# Tuning a nanobody against an Algimonas DUF2147 protein

A loop glutamate, held between two positive nanobody side chains in the starting model, was the most distinctive residue of this site. Nearby lay a strand surface bearing a tyrosine, isoleucines and glutamines. The target was a DUF2147 domain-containing protein from Algimonas, possibly just one domain of it. All structures and binding effects here were computed rather than measured.

Target sequence: MKLLVIAFALSAASAPAFASDSVHGLWLTEAGTGTVRVADCGDGTPCGIIETAEIPDGEPATDVNNADPAKRNEPIIGLTMLDGFEQSGDKWKKGRIYNPEDGKSYKSSIQLDDDPGVLKVKGCIAFLCQTQRWTRVEE

Starting nanobody (VHH): QVQLVESGGGLVRTGGSLRLSCAASGSIFSALTFKWYRQAPGLQREWIATITSEGNVTYASSVEGRFTGSRENEETVYLYLNNLEPEDTAVYYCEVRGPPFFQSYWGQGTQVTVSS

The predicted pose of the binder on its target:
């Protein structure tokens, strides 16, 4: 009497979303006033798009300080805040961060912290640099 | 780190004028963007004006034509309040946001009271 063993292949169901080990994801800014979605620009480099922003009553919700008058009616939500990065190991360097508050772009780099729930976002004016810690938003 | 001090508030009659000032200290950036807000008791904070690092000013529609913002220098801005009305009564705050990150610094505020 030969026993037939039927092996069931278990299809792995997708687990609930977990924090990624990459710079991609939805990030809450250090001040807690907005979120930025970081994803592929379409060329293998990261882009950061403003997804939400805290806009006090009466404050314009458009890019009114942009140096280009033709862009001043564009919504702040949906703006590209981060782009132009070059990969250097675990860092993305020589990028751009756009500040709609003054309508200016600054040199930027981004890198995950040792805690992958934290993104270090560096911005520089001339030789003076500041690093912020953005926290991953669970989706 | 940045510290902010507002001043120039006070009591005025309807139709009166005041000059508010906001002075930043401890800044390492010469290109600060200043914003003015006000908050009446029991109401949400209301944006009034933005003064960019280049000195461009934008205004809330509620104050346009009556209030004038200006930059004196890298660390000091003014808000001229003209033709004041009782509904302009509030604590007025300045905020500085430094590039590149939306990080905010706030002052303690200055009280403006407009009597009829």
């Amino acid at each position: 009497m030969k026993l037939l063993v039927i092996a069931f292949a278990l299809s792995a169901a997708s687990a609930p979303a977990f924090a990624s080990d990459s710079v991609h994801g939805l990030w809450l800014t250090e001040a807690g006033t907005g979120t930025v979605r970081v994803a592929d620009c379409g060329d293998g480099t990261p882009c950061g798009i403003i997804e939400t922003a805290e806009i006090p009553d009466g404050e314009p919700a458009t890019d009114v300080n942009n140096a280009d008058p033709a862009k001043r009616n564009e919504p702040i939500i949906g703006l590209t805040m981060l782009d132009g990065f070059e990969q250097s190991g675990d860092k993305w360097k020589k990028g751009r961060i756009y500040n709609p508050e003054d309508g200016k772009s600054y040199k930027s780099s981004i890198q995950l912290d040792d805690d992958p729930g934290v993104l270090k976002v560096k911005g520089c004016i001339a030789f003076l640099c500041q690093t912020q810690r953005w926290t991953r938003v669970e989706e | 780190q940045v510290q902010l001090v507002e001043s120039g508030g006070g009591l005025v009659r309807t139709g009166g004028s005041l000059r508010l000032s906001c002075a930043a200290s401890g800044s390492i950036f010469s290109a600060l963007t200043f914003k003015w807000y006000r908050q009446a008791p029991g109401l949400q904070r209301e944006w009034i004006a933005t003064i960019t690092s280049e000195g461009n000013v934008t205004y809330a529609s509620s104050v346009e034509g009556r209030f004038t913002g200006s930059r004196e220098n890298e660390e000091t801005v003014y808000l001229y309040l003209n033709n004041l009305e009782p509904e302009d009564t509030a604590v007025y705050y300045c905020e500085v946001r430094g590039p590149p990150f939306f990080q905010s610094y706030w002052g303690q505020g200055t009280q403006v009271t407009v009597s009829s």

Numbering is sequential along each chain, not an antibody scheme, and residues are the binder's unless marked as the target's. Each mutant was made from the best design so far, called the reference, and compared with it.

## 1. E54D+Q103H

E54D+Q103H was expected to leave affinity about unchanged, so the starting design remained the reference. Shortening E54 in CDR2 removed a salt bridge to target K104. In CDR3, H103 gave up a hydrogen bond to target Q130 and only grazed target E30 and Q132. Neither lost bond appeared essential.

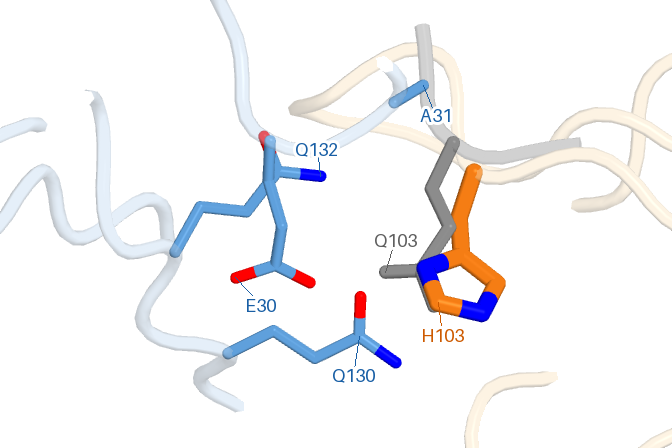
Q103H with target E30, Q130 and Q132, showing the old side chain in gray, the new in orange and target residues in blue. The close-ups each come from a single predicted structure, whose polar contacts are dashed; the text follows the consensus of the predictions, so the two can differ.

## 2. T33I+N56R

T33I+N56R was expected to enhance affinity and became the reference. In CDR1, T33 had touched target E101, whereas I33 lay against both E101 and D102 of that loop. R56 in CDR2 merely brushed target N65. Fuller packing by isoleucine may have helped, as may extra positive charge near an acidic surface, but neither substitution was tested alone.

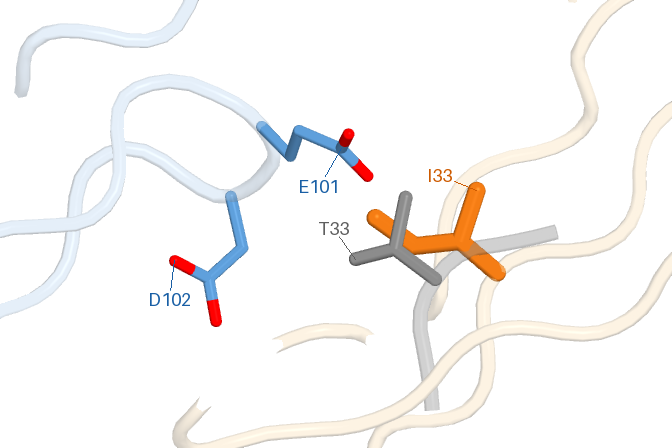
T33I with target E101 and D102.

## 3. K35N+P99Y+F102Y

K35N+P99Y+F102Y was expected to reduce affinity sharply and was discarded. No reliable pose emerged. In the reference, K35 had formed a salt bridge with target E59, P99 had rested on target Y106 and I125, and F102 had met target N99, E101 and D102. Lost charge pairing or a crowded CDR3 could have been responsible.

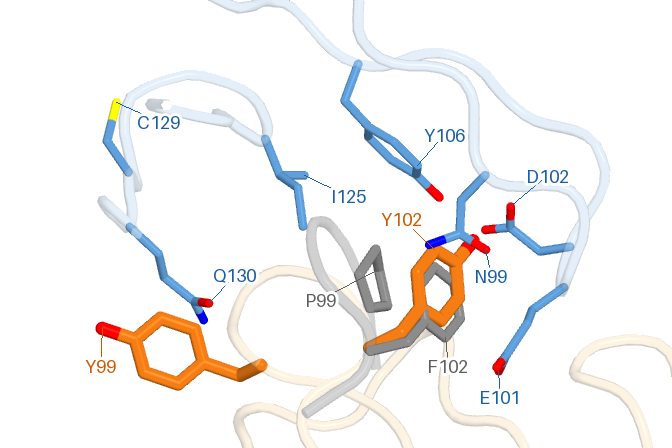
P99Y and F102Y, laid onto the earlier design's pose, with target N99, E101, Y106 and I125.

## 4. T50V+S53Y+P100L

With T50V+S53Y+P100L, predicted affinity fell and the reference stood. T50 and S53 had made only glancing contacts, while P100 had nestled against target Y106, G123 and Q130. The mutant could not be placed with confidence, which left the cause unresolved.

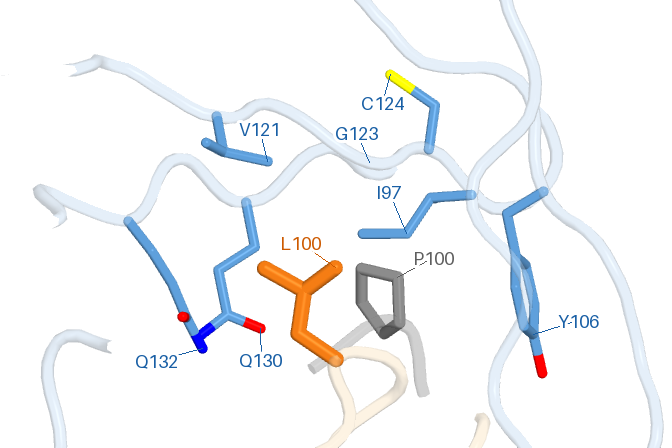
P100L with target Y106, G123 and Q130.

## 5. R56E+P99F

The pair R56E+P99F was expected to reduce affinity and was dropped. Its binding geometry was uncertain. An aromatic ring may have fitted poorly where proline had met target Y106 and I125, or the charge reversal near target N65 may have been unfavorable against an acidic site.

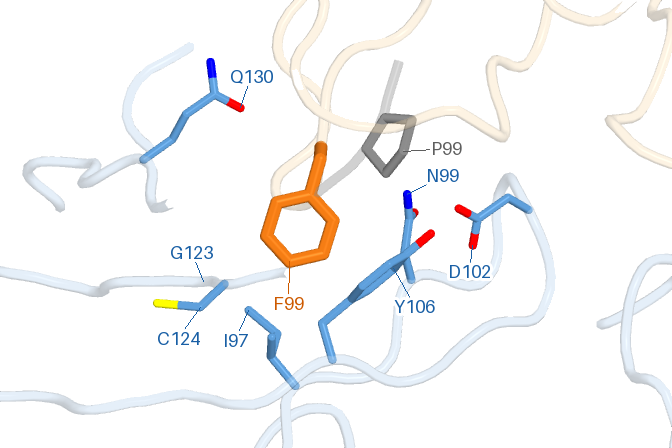
P99F with target Y106, G123, C124 and Q130.

## 6. P99H+F101L

P99H+F101L was expected to enhance affinity, and both substitutions were carried forward. H99 kept proline's contacts with target Y106 and I125. F101 had spread across the target strands, including I97, V121 and G123. The smaller L101 instead lay against target T131 and Q132, with a backbone hydrogen bond to the latter. S53 also gained hydrogen bonds to target D102, so new polar contacts may have outweighed the lost aromatic packing.

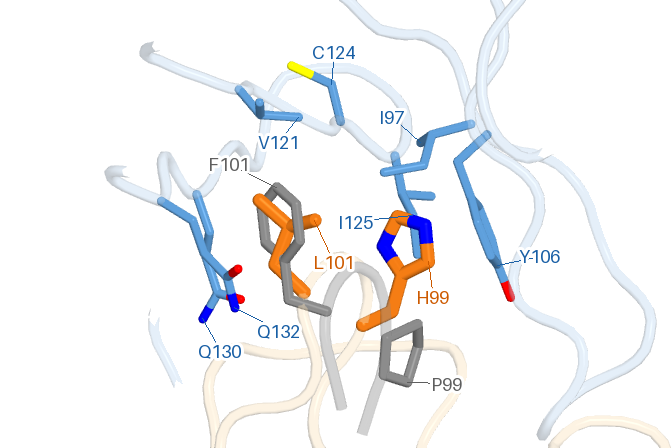
F101L and P99H with target I97, Y106, I125 and Q132.

## 7. S30G+T52D

A large reduction in affinity was predicted for S30G+T52D, which was set aside. S30 had skimmed target I125, and T52 had packed against target N65 and D102. Neither replacement held a steady contact, and S53 lost its bonds to target D102. Repulsion between that aspartate and the new D52 was a plausible cause, although glycine could also have loosened CDR1.

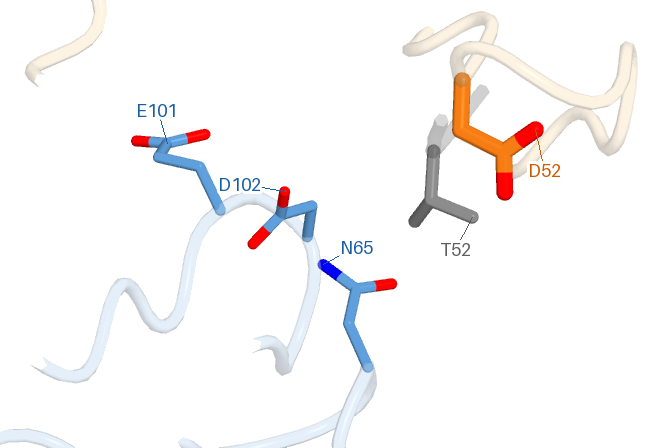
T52D with target N65, E101 and D102.

## 8. S53F+F102L

S53F+F102L was expected to reduce affinity greatly, leaving the reference in place. Phenylalanine lacked the hydroxyl that S53 had offered target D102, and leucine replaced a ring that had touched target M81 and N99. Without a trustworthy pose, either explanation remained conjecture.

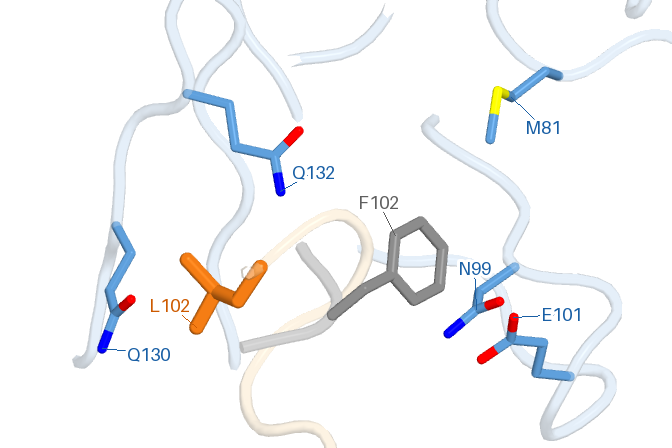
F102L with target M81, N99 and E101.

## 9. L101M+F102H

Predicted affinity declined with L101M+F102H, and neither substitution was kept. M101 lost leucine's packing and its backbone bond to target Q132, only grazing target Q130. H102 left target M81 and N99 to hydrogen-bond with target Q130. That bond, and a new one from H99 to the backbone of target G123, apparently did not compensate.

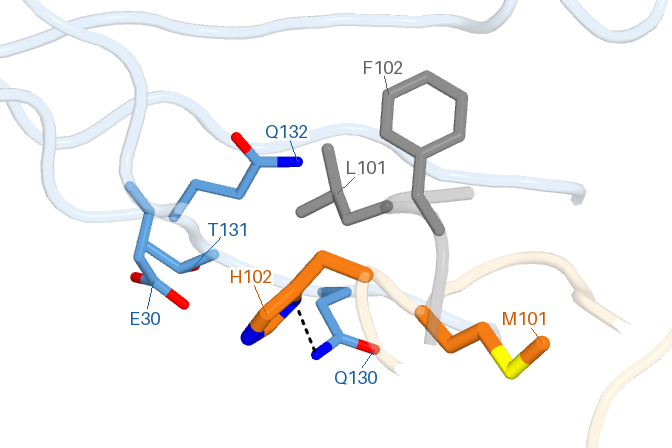
L101M and F102H, with the old binder laid onto the new pose, beside target Q130, T131 and Q132.

## 10. I33L+R56K

I33L+R56K was expected to reduce affinity and was not retained. K56 hydrogen-bonded to target N65 and avoided arginine's close approach to the like-charged target R72. However, L33 and S53 both lost contact with target D102, and T52 came off target N65. Those losses may have outweighed the gain.

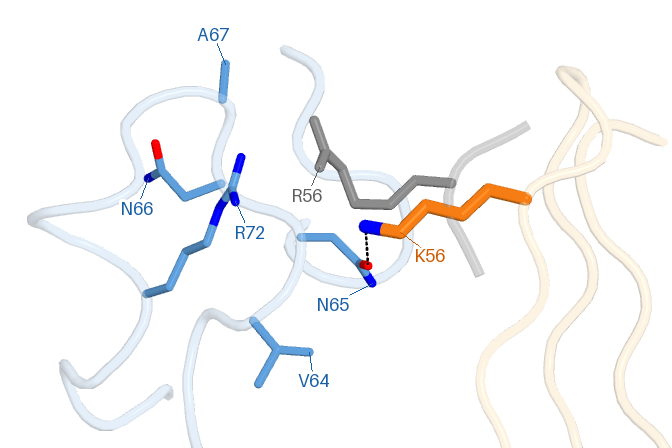
R56K with target V64, N65 and R72.

## 11. R97K+G98V+H99P

The triple mutant R97K+G98V+H99P was expected to enhance affinity and became the reference. K97 preserved the salt bridge to target E101, and V98 made light contact with target Q130. The restored P99 and the neighboring L101 both gained backbone hydrogen bonds to that glutamine, while L101 also reached target I97. Closer pairing of CDR3 with the strand probably offset the loss of S53's bonds to target D102.

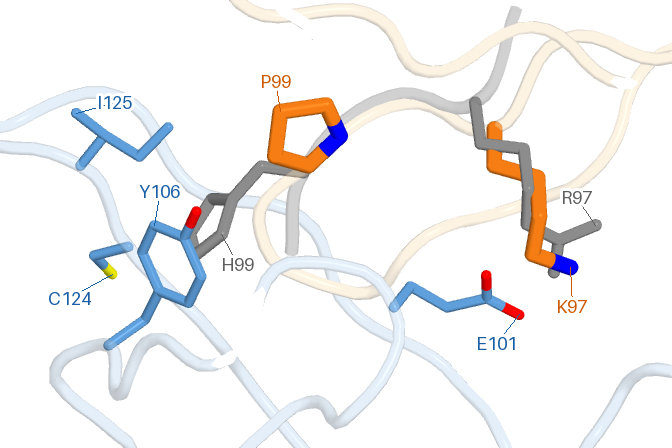
H99P and R97K with target E101, Y106, C124 and I125.

## 12. P100I+F102L

For P100I+F102L, the prediction was reduced affinity, so the reference held. I100 kept most of proline's contacts but lost target Q130. F102 had covered target N99, E101, D102 and Y106, of which L102 reached only the first. P99 and L101 also lost packing, suggesting that the whole loop sat less snugly.

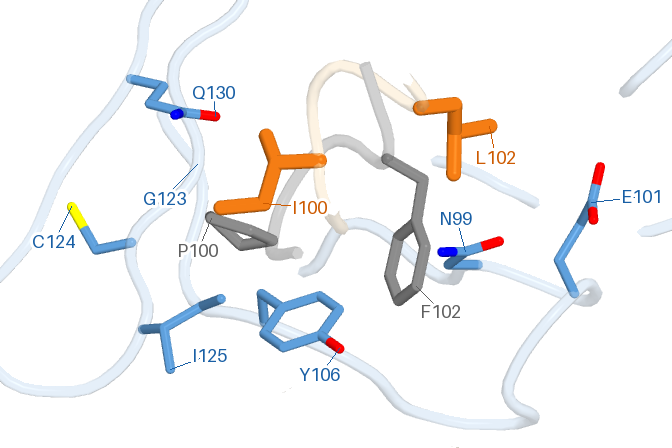
P100I and F102L with target N99, Y106, G123 and Q130.

## 13. I33V+P99R

I33V+P99R made little difference to expected affinity and was not adopted. The shorter V33 only brushed target E101 and D102. R99 kept the backbone bond to target Q130 and touched target Y106 as well as I125. A small loss and a small gain may have cancelled.

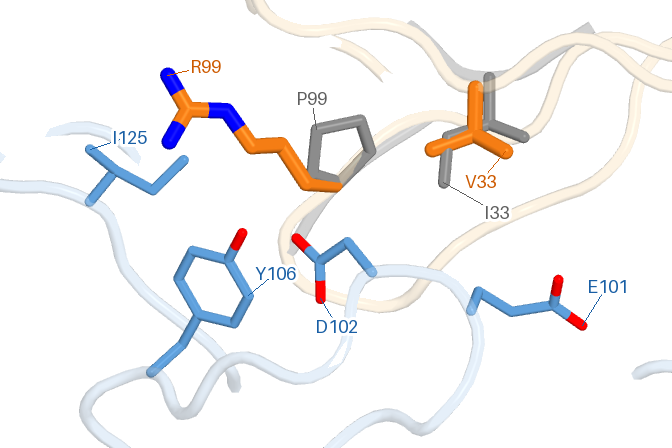
P99R and I33V with target E101, D102, Y106 and I125.

## 14. F29L+E54D+P100L

Affinity was expected to stay about level with F29L+E54D+P100L, and the reference was kept. L29 lost phenylalanine's contacts with target I125, L128 and Q130, and D54 lost the salt bridge to target K104. The pose shifted, with L100 leaving target Y106 but gaining a backbone bond to target Q132. New packing by A31 and T52 may have helped balance the losses.

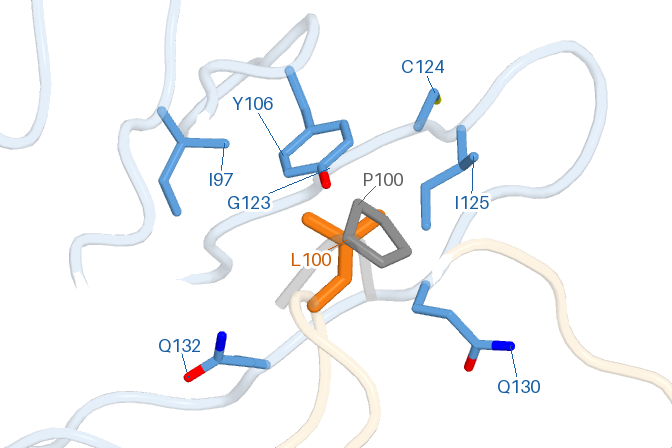
P100L with target G123, I125, Q130 and Q132.

## 15. F102S+Q103P

F102S+Q103P was expected to enhance affinity and was kept. S102 traded broad aromatic packing for a hydrogen bond to target N99. Q103 had been only loosely engaged, whereas P103 settled against target Q130 and may have stiffened the loop. S53 and R56 gained hydrogen bonds to target K104 and the backbone of target V64, respectively, although K97 lost its salt bridge.

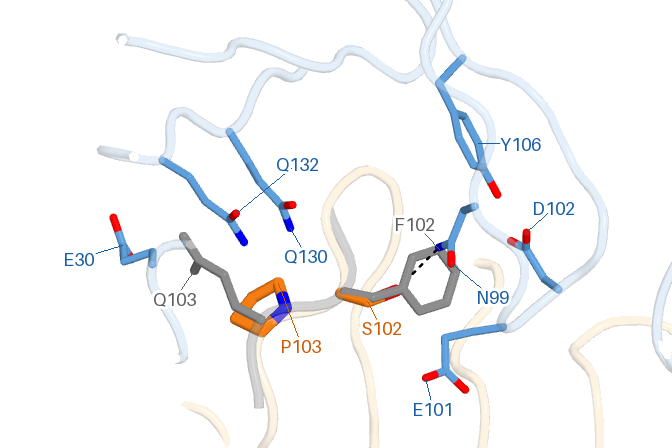
F102S and Q103P with target N99, Y106, Q130 and Q132.

## The best design

Mutant 15 was the overall best, carrying T33I+N56R+R97K+G98V+F101L+F102S+Q103P. Together these were expected to enhance affinity greatly over the start, and the interface was modelled with confidence.

Final sequence: QVQLVESGGGLVRTGGSLRLSCAASGSIFSALIFKWYRQAPGLQREWIATITSEGRVTYASSVEGRFTGSRENEETVYLYLNNLEPEDTAVYYCEVKVPPLSPSYWGQGTQVTVSS

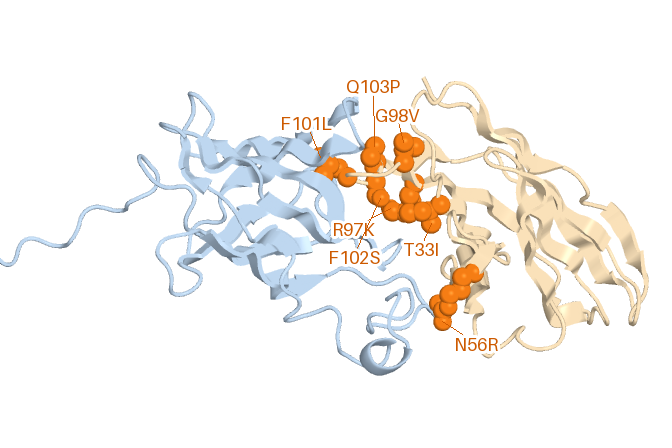
The final complex, with the target in pale blue, the binder in pale orange and side chains that differ from the start as orange spheres.

## What this target wants

Because substitutions always came in groups, preferences at single positions were inferences. Above all, the predictions favored a CDR3 whose backbone, from V98 to L101, hydrogen-bonded to target Q130, Q132 and N99. The preferred side chains were proline at 100 against target Y106 and G123, leucine at 101 across the strands, and a small polar serine at 102 paired with proline at 103.

Around the target's acidic loops, they favored isoleucine at binder position 33, lysine at 35 bridging to target E59 and E101, small hydroxyl residues at 52 and 53, and arginine at 56. Framework Y37 and W47, never varied, covered target P56 to P60. The salt bridges from binder positions 54 and 97 appeared dispensable.

The predictions disfavored mutants with phenylalanine or tyrosine at 53 or 99, although position 99 tolerated histidine and arginine. They also argued for avoiding acidic residues at 52 or 56, the loss of K35, and leucine, histidine or tyrosine at 102.